# Exploring a minibinder's interface with YbeY

The starting design was a 75-residue minibinder with three helices and an extended tail, modelled against endoribonuclease YbeY from Anaerolineaceae.

Target sequence: MIDIIYSANLKSQLNATLFERRIFLAQQLLGLDEEIITVKVCDDEEMHALNKMYRDIDDTTDVLSFNLDFDDPGQKQLVLGDIIISLIRANQQAIENEHSLEDEMTLLAIHGLLHLMGHDHALKKEKQIMFSLQENIYQQVVSGDYES

Starting binder: MRERYEPEAEELVRRIAGAPVGADKYARRFARYLLEEGLIDSEEEAEEVVDEVLEEYRRRRERIDFRDVDIRVRP

Computed backbone of the complex, before any changes:
């Protein structure tokens, strides 16, 4: 189960219906149906504060993921973690990468999901595996836009 | 507030209060579990549980050196 939260007024600054549908499809493709995940869309001020607090970096970034790995009460589902995405940085990167804001937000959400699953990109082989999977999931998700 | 909970529940509250983004959601799931198990008796008590967890959440964020060693952050 993925819950998606928007900081005040940000939900209206993207096609939230498309973004949420894409995240739910990515969840299914990655086999994360039984895990509990929270995704938040925020501004750069909130991202900056979290990046400084948890990484000791006095700057904003595009996405952070936080592995939590604790059992929900009654041991029904694992709380896997939290993902937070800066809409401001995503918009800048969408322009630079010449695709839509929703496309960039989708890539960043998938990136965060893969981190929560234990993927990383510190090592060359890890990076190749993670980014290959990221691209594969992304292509399937954006192909799904035309089914409704 | 903490006197209300067994040691195992105190650890769960700590884990929930440590969540950078989803603490409210996780606190509400915890309160619902307590209500369903009969460990609390009313929706009013469930809201008190949520308020207590979120107070702990806010207290943790006000510390100068806030870290939870059980959380791994990745960009």
């Amino acid at each position: 189960m993925i819950d998606i939260i928007y900081s005040a007024n940000l939900k209206s600054q993207l096609n939230a219906t498309l973004f949420e549908r894409r995240i739910f499809l990515a969840q299914q493709l990655l086999g994360l149906d039984e895990e509990i995940i929270t995704v938040k869309v925020c501004d750069d001020e909130e991202m900056h504060a979290l990046n400084k607090m948890y990484r000791d970096i006095d700057d904003t970034t595009d996405v952070l993921s936080f592995n939590l790995d604790f059992d929900d009460p009654g041991q029904k589902q694992l709380v896997l973690g939290d993902i937070i995405i800066s809409l401001i940085r995503a918009n800048q990167q969408a322009i630079e990468n010449e695709h839509s804001l929703e496309d960039e937000m989708t890539l960043l959400a998938i990136h965060g999901l893969l981190h929560l699953m234990g993927h990383d990109h510190a090592l060359k082989k890890e990076k190749q595996i993670m980014f290959s999977l990221q691209e594969n999931i992304y292509q399937q998700v954006v192909s799904g836009d035309y089914e409704s | 507030m903490r006197e209300r909970y067994e040691p195992e529940a105190e650890e769960l509250v700590r884990r929930i209060a440590g969540a950078p983004v989803g603490a409210d959601k996780y606190a509400r799931r915890f309160a619902r579990y307590l209500l369903e198990e009969g460990l609390i008796d009313s929706e009013e008590e469930a809201e008190e549980v949520v308020d207590e967890v979120l107070e702990e959440y806010r207290r943790r964020r006000e510390r100068i050196d806030f870290r939870d060693v059980d959380i791994r952050v990745r960009p």

The binder's first helix rested on target Phe70. The following loop lay across target Tyr54, Phe66, Asp82 and Ile84, and the second helix met target Ile36, Thr38 and Asp72. The tail ran alongside the target strand carrying Ser65 and Asn67, ending near target His111 and His115.

All structures here are predictions, and every shift in binding was computed from them rather than measured. In each round, a script made a change to the template, meaning the best binder so far.

## Round 1: R72K

R72K, in the tail, gave a poorer predicted binder. Arg72 had formed a backbone hydrogen bond with target Asn67, whereas lysine only grazed target Val63. The pose shifted too, so keeping the positive charge was not enough to keep the tail's arrangement.

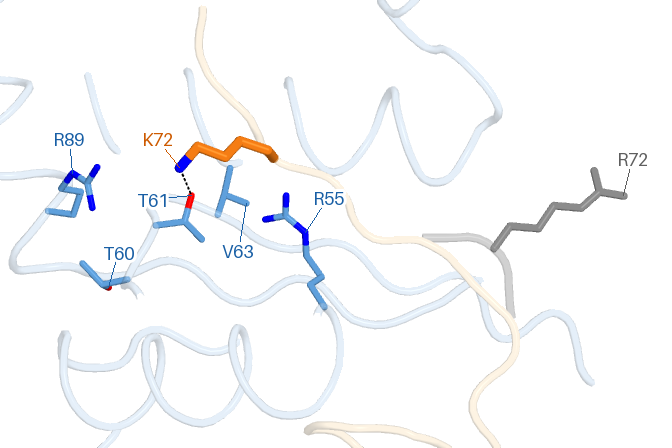
R72K near target Arg55 and Val63, with the old binder overlaid on the new pose, the old side chain gray, the new one orange and target residues blue. Throughout, dashed lines are the polar contacts of just the one model drawn; the discussion ignores those that don't recur across predictions.

## Round 2: G18L

G18L, in the loop after the first helix, brought a large predicted loss. Glycine had hardly met target Tyr54, and leucine gained a backbone hydrogen bond to it. However, binder Arg15 lost its bonds to the backbone of target Leu68 and Asp69. The loop may need glycine's flexibility.

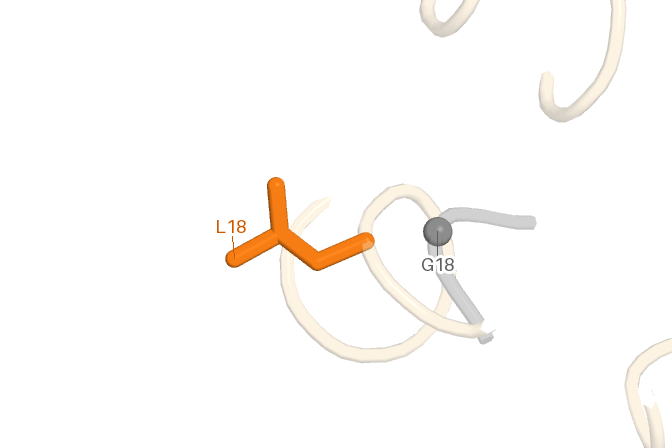
G18L, with no target residue close enough to be drawn.

## Round 3: I16M

Predicted affinity was lower with I16M, in the first helix. Both side chains leaned on target Phe70, but the pose moved and binder Arg15 lost its hydrogen bond to target Leu68. Branched isoleucine may position this helix more firmly than flexible methionine.

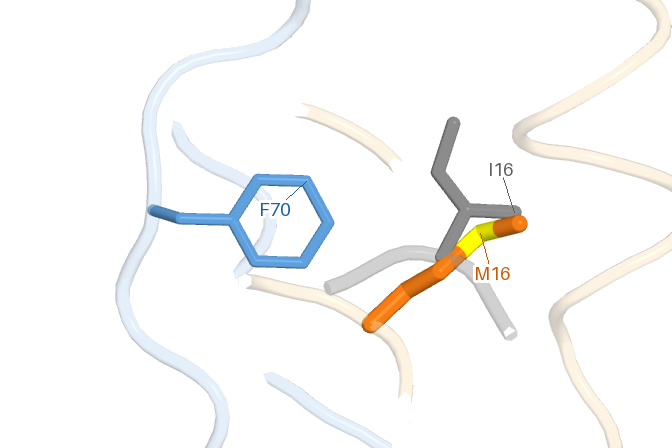
I16M beside target Phe70.

## Round 4: R74V

R74V left predicted binding about level and was not kept. In the tail, valine preserved the backbone hydrogen bond with target Ser65 and still touched target His115. It gave up arginine's hydrogen bond to that histidine and its salt bridge with target Asp120, suggesting that neither was essential.

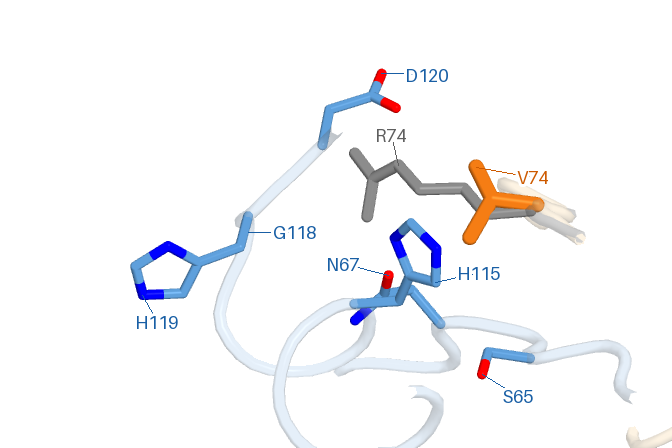
R74V with target Ser65, His115 and Asp120.

## Round 5: R29F

R29F, in the second helix, was far inferior by the score. Arginine had made a salt bridge with target Asp72 and a hydrogen bond to target Gln77. Phenylalanine stayed against target Ile36 and reached target Met1, but the pose shifted. Nonpolar contact apparently could not replace those polar links.

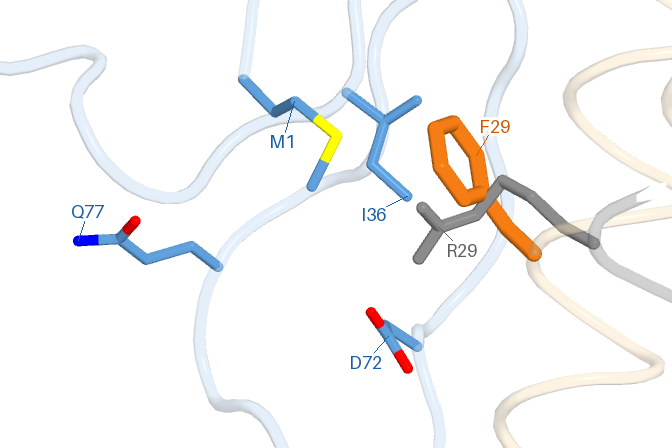
R29F among target Met1, Ile36, Asp72 and Gln77.

## Round 6: V21Y

The loop change V21Y was predicted to weaken binding greatly. Valine had nestled among target Lys40, Asp82 and Ile84, its backbone bonded to the aspartate. With tyrosine, the binder could not be placed reliably, perhaps because the ring was too large for that space.

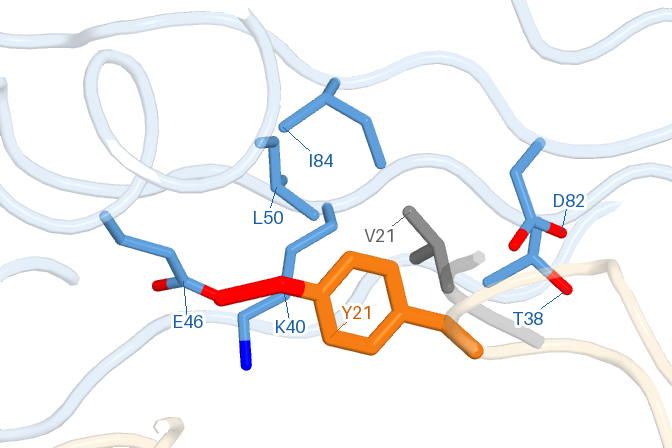
V21Y with target Lys40, Asp82 and Ile84.

## Round 7: K25F

K25F produced a predicted gain and became the template. On the second helix, lysine had only skimmed target Asp3, while phenylalanine settled against target Met1, Asp3 and Ile36. The ring probably helped by covering a partly hydrophobic patch. Elsewhere, binder Pro20 gained contact with target Leu50 and Ile84, and binder Gly18 formed a backbone hydrogen bond to target Tyr54, although some other contacts lapsed.

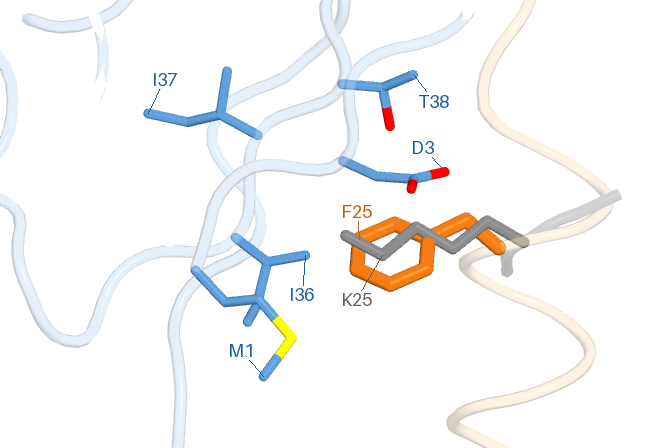
K25F beside target Met1, Asp3 and Ile36.

## Round 8: D70N

Adding D70N made no appreciable difference to predicted affinity, so the template stood. Aspartate and asparagine both sat at the fringe of target Ser65, Phe66 and Asn67. The negative charge at this tail position seemed to matter little.

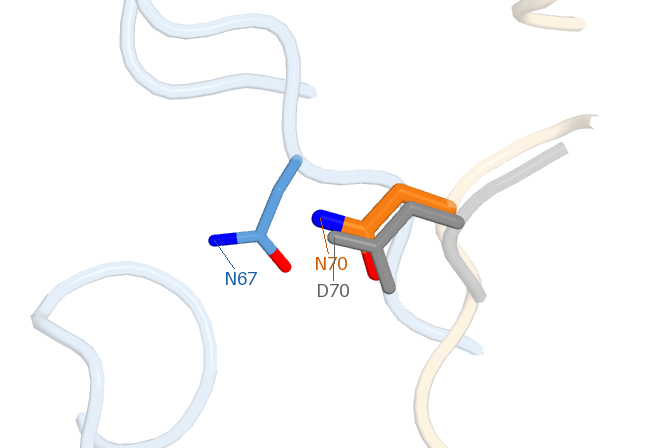
D70N next to target Asn67.

## Round 9: V21A

V21A was superior by the score and was carried forward with K25F. Alanine gave up valine's contact with target Ile84, but retained target Lys40 and the backbone hydrogen bond to target Asp82. Binder Ala19 and Pro20 now also touched that aspartate. Given the tyrosine result, a smaller side chain plausibly let the whole loop seat more closely.

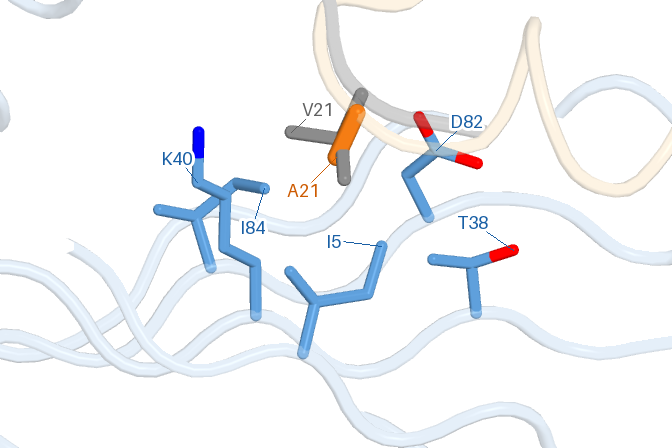
V21A with target Lys40, Asp82 and Ile84.

## Round 10: I71W

I71W lowered predicted affinity. In the template's tail, Ile71 now lay against target Tyr54, Arg55 and Phe66. Tryptophan kept these partners and added a hydrogen bond to the tyrosine's backbone. Yet binder Asp70, Val73 and Pro75 lost interactions with target Asn67, His115 and Phe131, respectively, so accommodating the ring may have disturbed the rest of the tail.

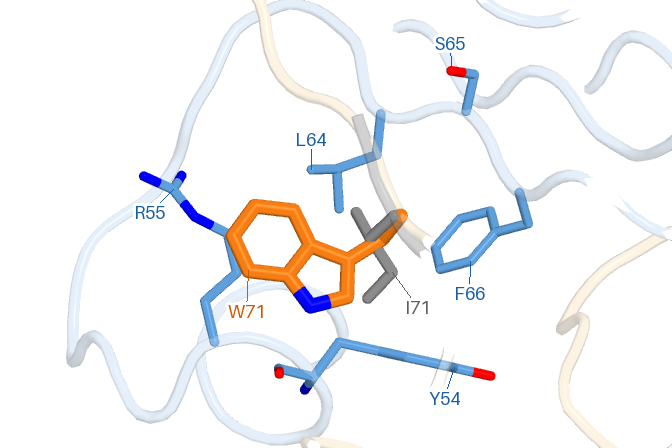
I71W against target Tyr54, Arg55 and Phe66.

## Round 11: P75A

With P75A, predicted binding was essentially unchanged, and proline stayed. The terminal proline had touched target His121 and Phe131, whereas alanine found no lasting partner. Those contacts at the tail's tip apparently contributed little.

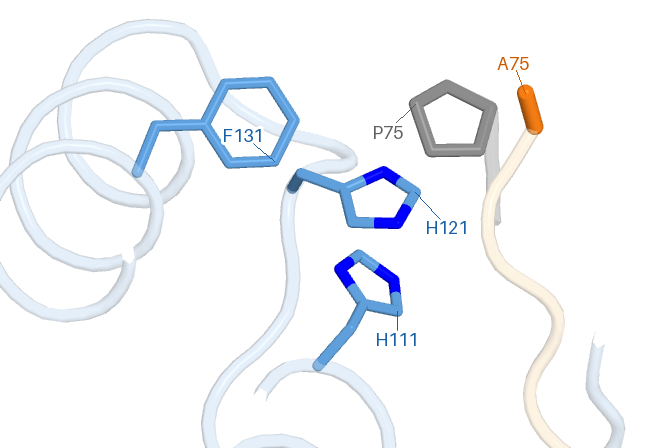
P75A near target His111, His121 and Phe131.

## Round 12: P20I

P20I made a much poorer predicted binder. The loop's proline had fitted among target Leu50, Tyr54, Phe66, Asp82 and Ile84, and its replacement left no dependable binding arrangement. Isoleucine is hydrophobic, as much of this site is, but lacks the ring that restrains proline's backbone and probably shaped the loop.

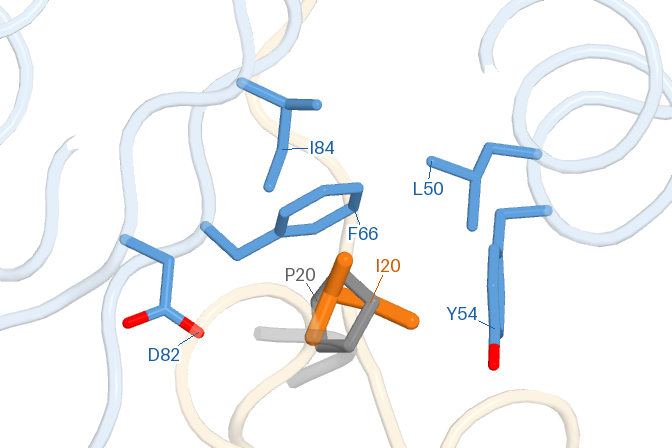
P20I among target Leu50, Tyr54, Phe66, Asp82 and Ile84.

## Round 13: G22S

A large predicted loss followed G22S, at the start of the second helix. Serine kept glycine's backbone hydrogen bond to target Asp82, added a side-chain bond to it and touched target Thr38. Meanwhile, binder Tyr26 lost its hydrogen bond to that threonine and its contact with target Leu68. Even a small side chain seemed to crowd this junction.

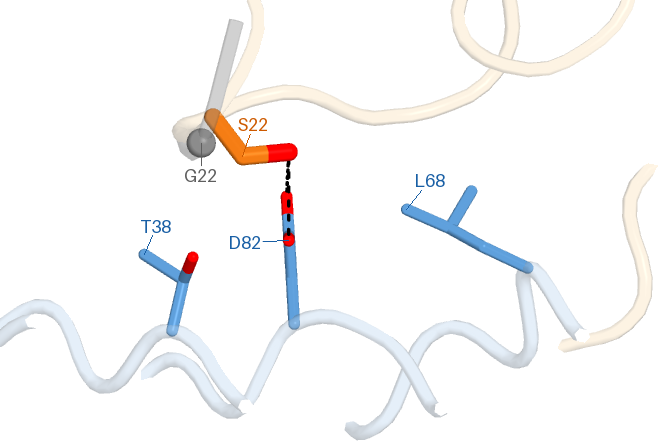
G22S with target Thr38, Leu68 and Asp82.

## Round 14: P20K

Predicted affinity was far lower for P20K. Lysine still met target Tyr54 and Phe66 and made a backbone hydrogen bond to target Asp82, but lost proline's contacts with target Leu50 and Ile84. A long, charged chain was probably a poor match for a site that suited a compact ring.

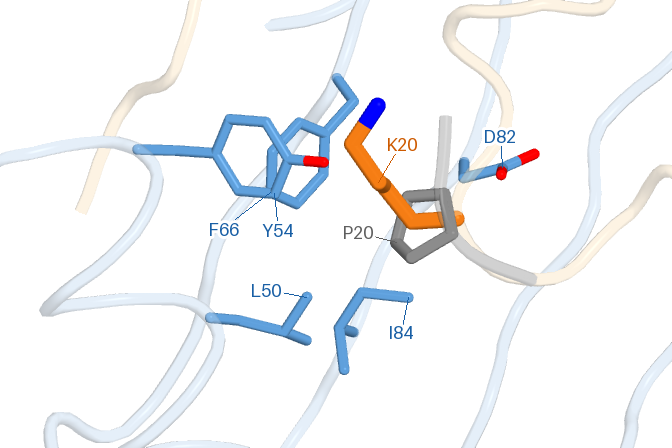
P20K with target Leu50, Tyr54, Phe66, Asp82 and Ile84.

## Round 15: I71L

I71L was inferior by the score. Leucine retained target Tyr54 and Phe66 but lost target Arg55, and binder Arg72 lost the salt bridge it had by then formed with target Asp120. As with tryptophan, binder Asp70 no longer rested against target Asn67. Isoleucine's particular shape may help align the tail.

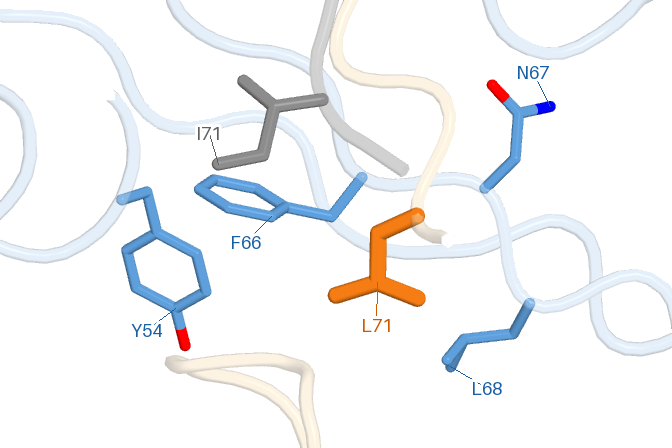
I71L near target Tyr54, Phe66 and Asn67, with the old binder overlaid on the new pose.

## Round 16: R67T

R67T was roughly neutral for predicted binding and was not adopted. Early in the tail, arginine had only brushed target Met53, Tyr54 and Asp56. Threonine stayed just as loosely near the first two, consistent with a peripheral position.

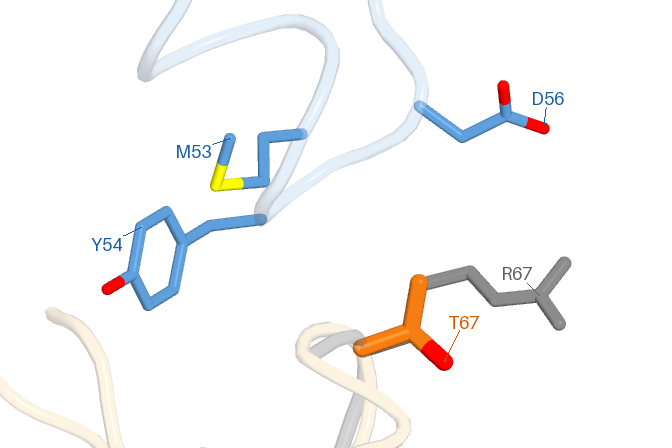
R67T near target Met53, Tyr54 and Asp56.

## Round 17: G22V

G22V was predicted to weaken binding sharply. Glycine had offered its backbone to target Asp82, but the valine variant had no trustworthy placement from which to read contacts. Together with serine's result, this suggested too little room for a side chain.

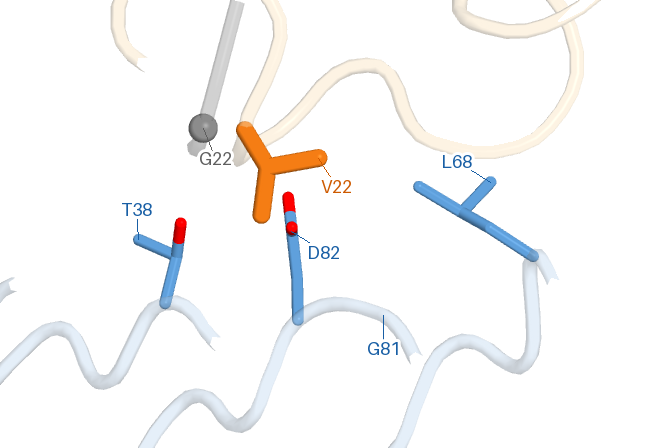
G22V overlaid on the earlier design's pose, near target Thr38, Leu68, Gly81 and Asp82.

## Round 18: E36N

Predicted affinity held about steady with E36N, and the template was retained. This second-helix glutamate had made only glancing contact with target Gln75, and asparagine had no consistent partner. There appeared to be little to lose here.

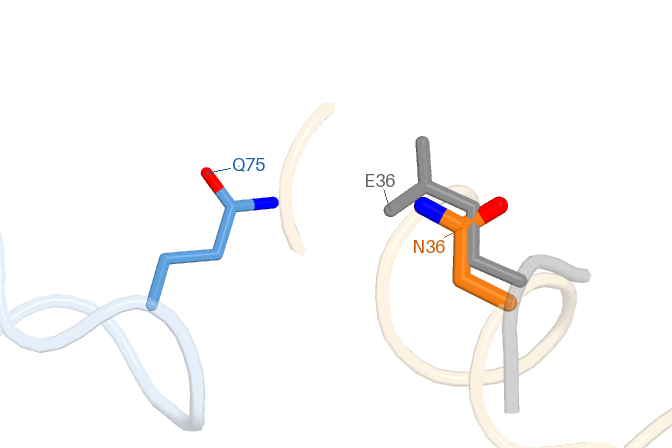
E36N near target Gln75.

## Round 19: P20W

P20W resulted in a heavy predicted loss. Tryptophan reached target Leu50 and Ile84 but gave up proline's contacts with target Tyr54, Phe66 and Asp82. Binder Asp70 also lost its backbone bond with target Asn67. Branched, charged and aromatic replacements had all fared badly, pointing to a need for proline's compact, constrained shape.

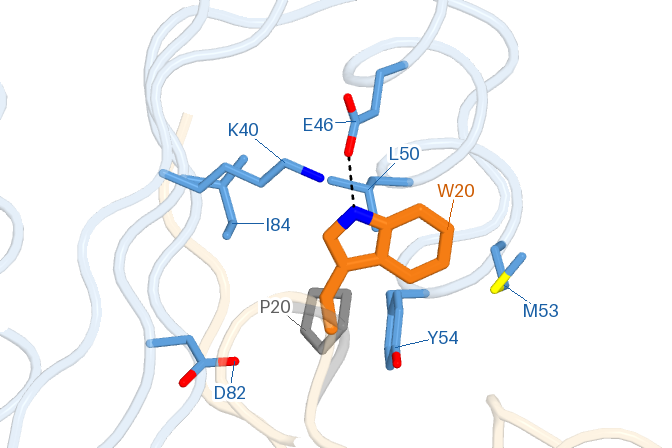
P20W among target Leu50, Tyr54, Asp82 and Ile84.

## The final design: K25F+V21A

The best design overall carried K25F+V21A. It was a far better predicted binder than the start, with a confidently modelled interface.

Final binder: MRERYEPEAEELVRRIAGAPAGADFYARRFARYLLEEGLIDSEEEAEEVVDEVLEEYRRRRERIDFRDVDIRVRP

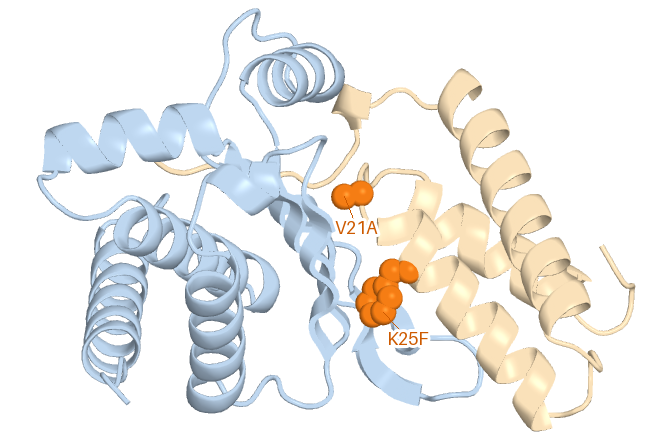
The final complex, with the target pale blue, the binder pale orange and the K25F+V21A side chains as orange spheres.

## What YbeY wants from a binder

The predictions favor a compact loop seated against target Asp82 and the hydrophobic surface of target Leu50, Tyr54, Phe66 and Ile84. In the binder, that means glycine at 18, proline at 20, a small residue such as alanine at 21, and glycine at 22. Added bulk here was consistently disfavored, even when it brought a new hydrogen bond.

On the second helix, they favor phenylalanine at 25, covering target Met1 and Ile36, and arginine at 29, pairing with target Asp72. The same ring that helped at 25 was costly at 29. Binder Tyr26, bonded to target Thr38 and Asp82, also looks central, although it was never varied.

Isoleucine is preferred at binder position 16, against target Phe70, and at 71, against target Tyr54, Arg55 and Phe66, while arginine is preferred at 72. Even conservative swaps lowered predicted affinity at these sites. Binder positions 36, 67, 70, 74 and 75 each tolerated the one replacement tried. Above all, the predictions argue against crowding the loop, replacing its proline or trading binder Arg29's polar links for hydrophobic contact.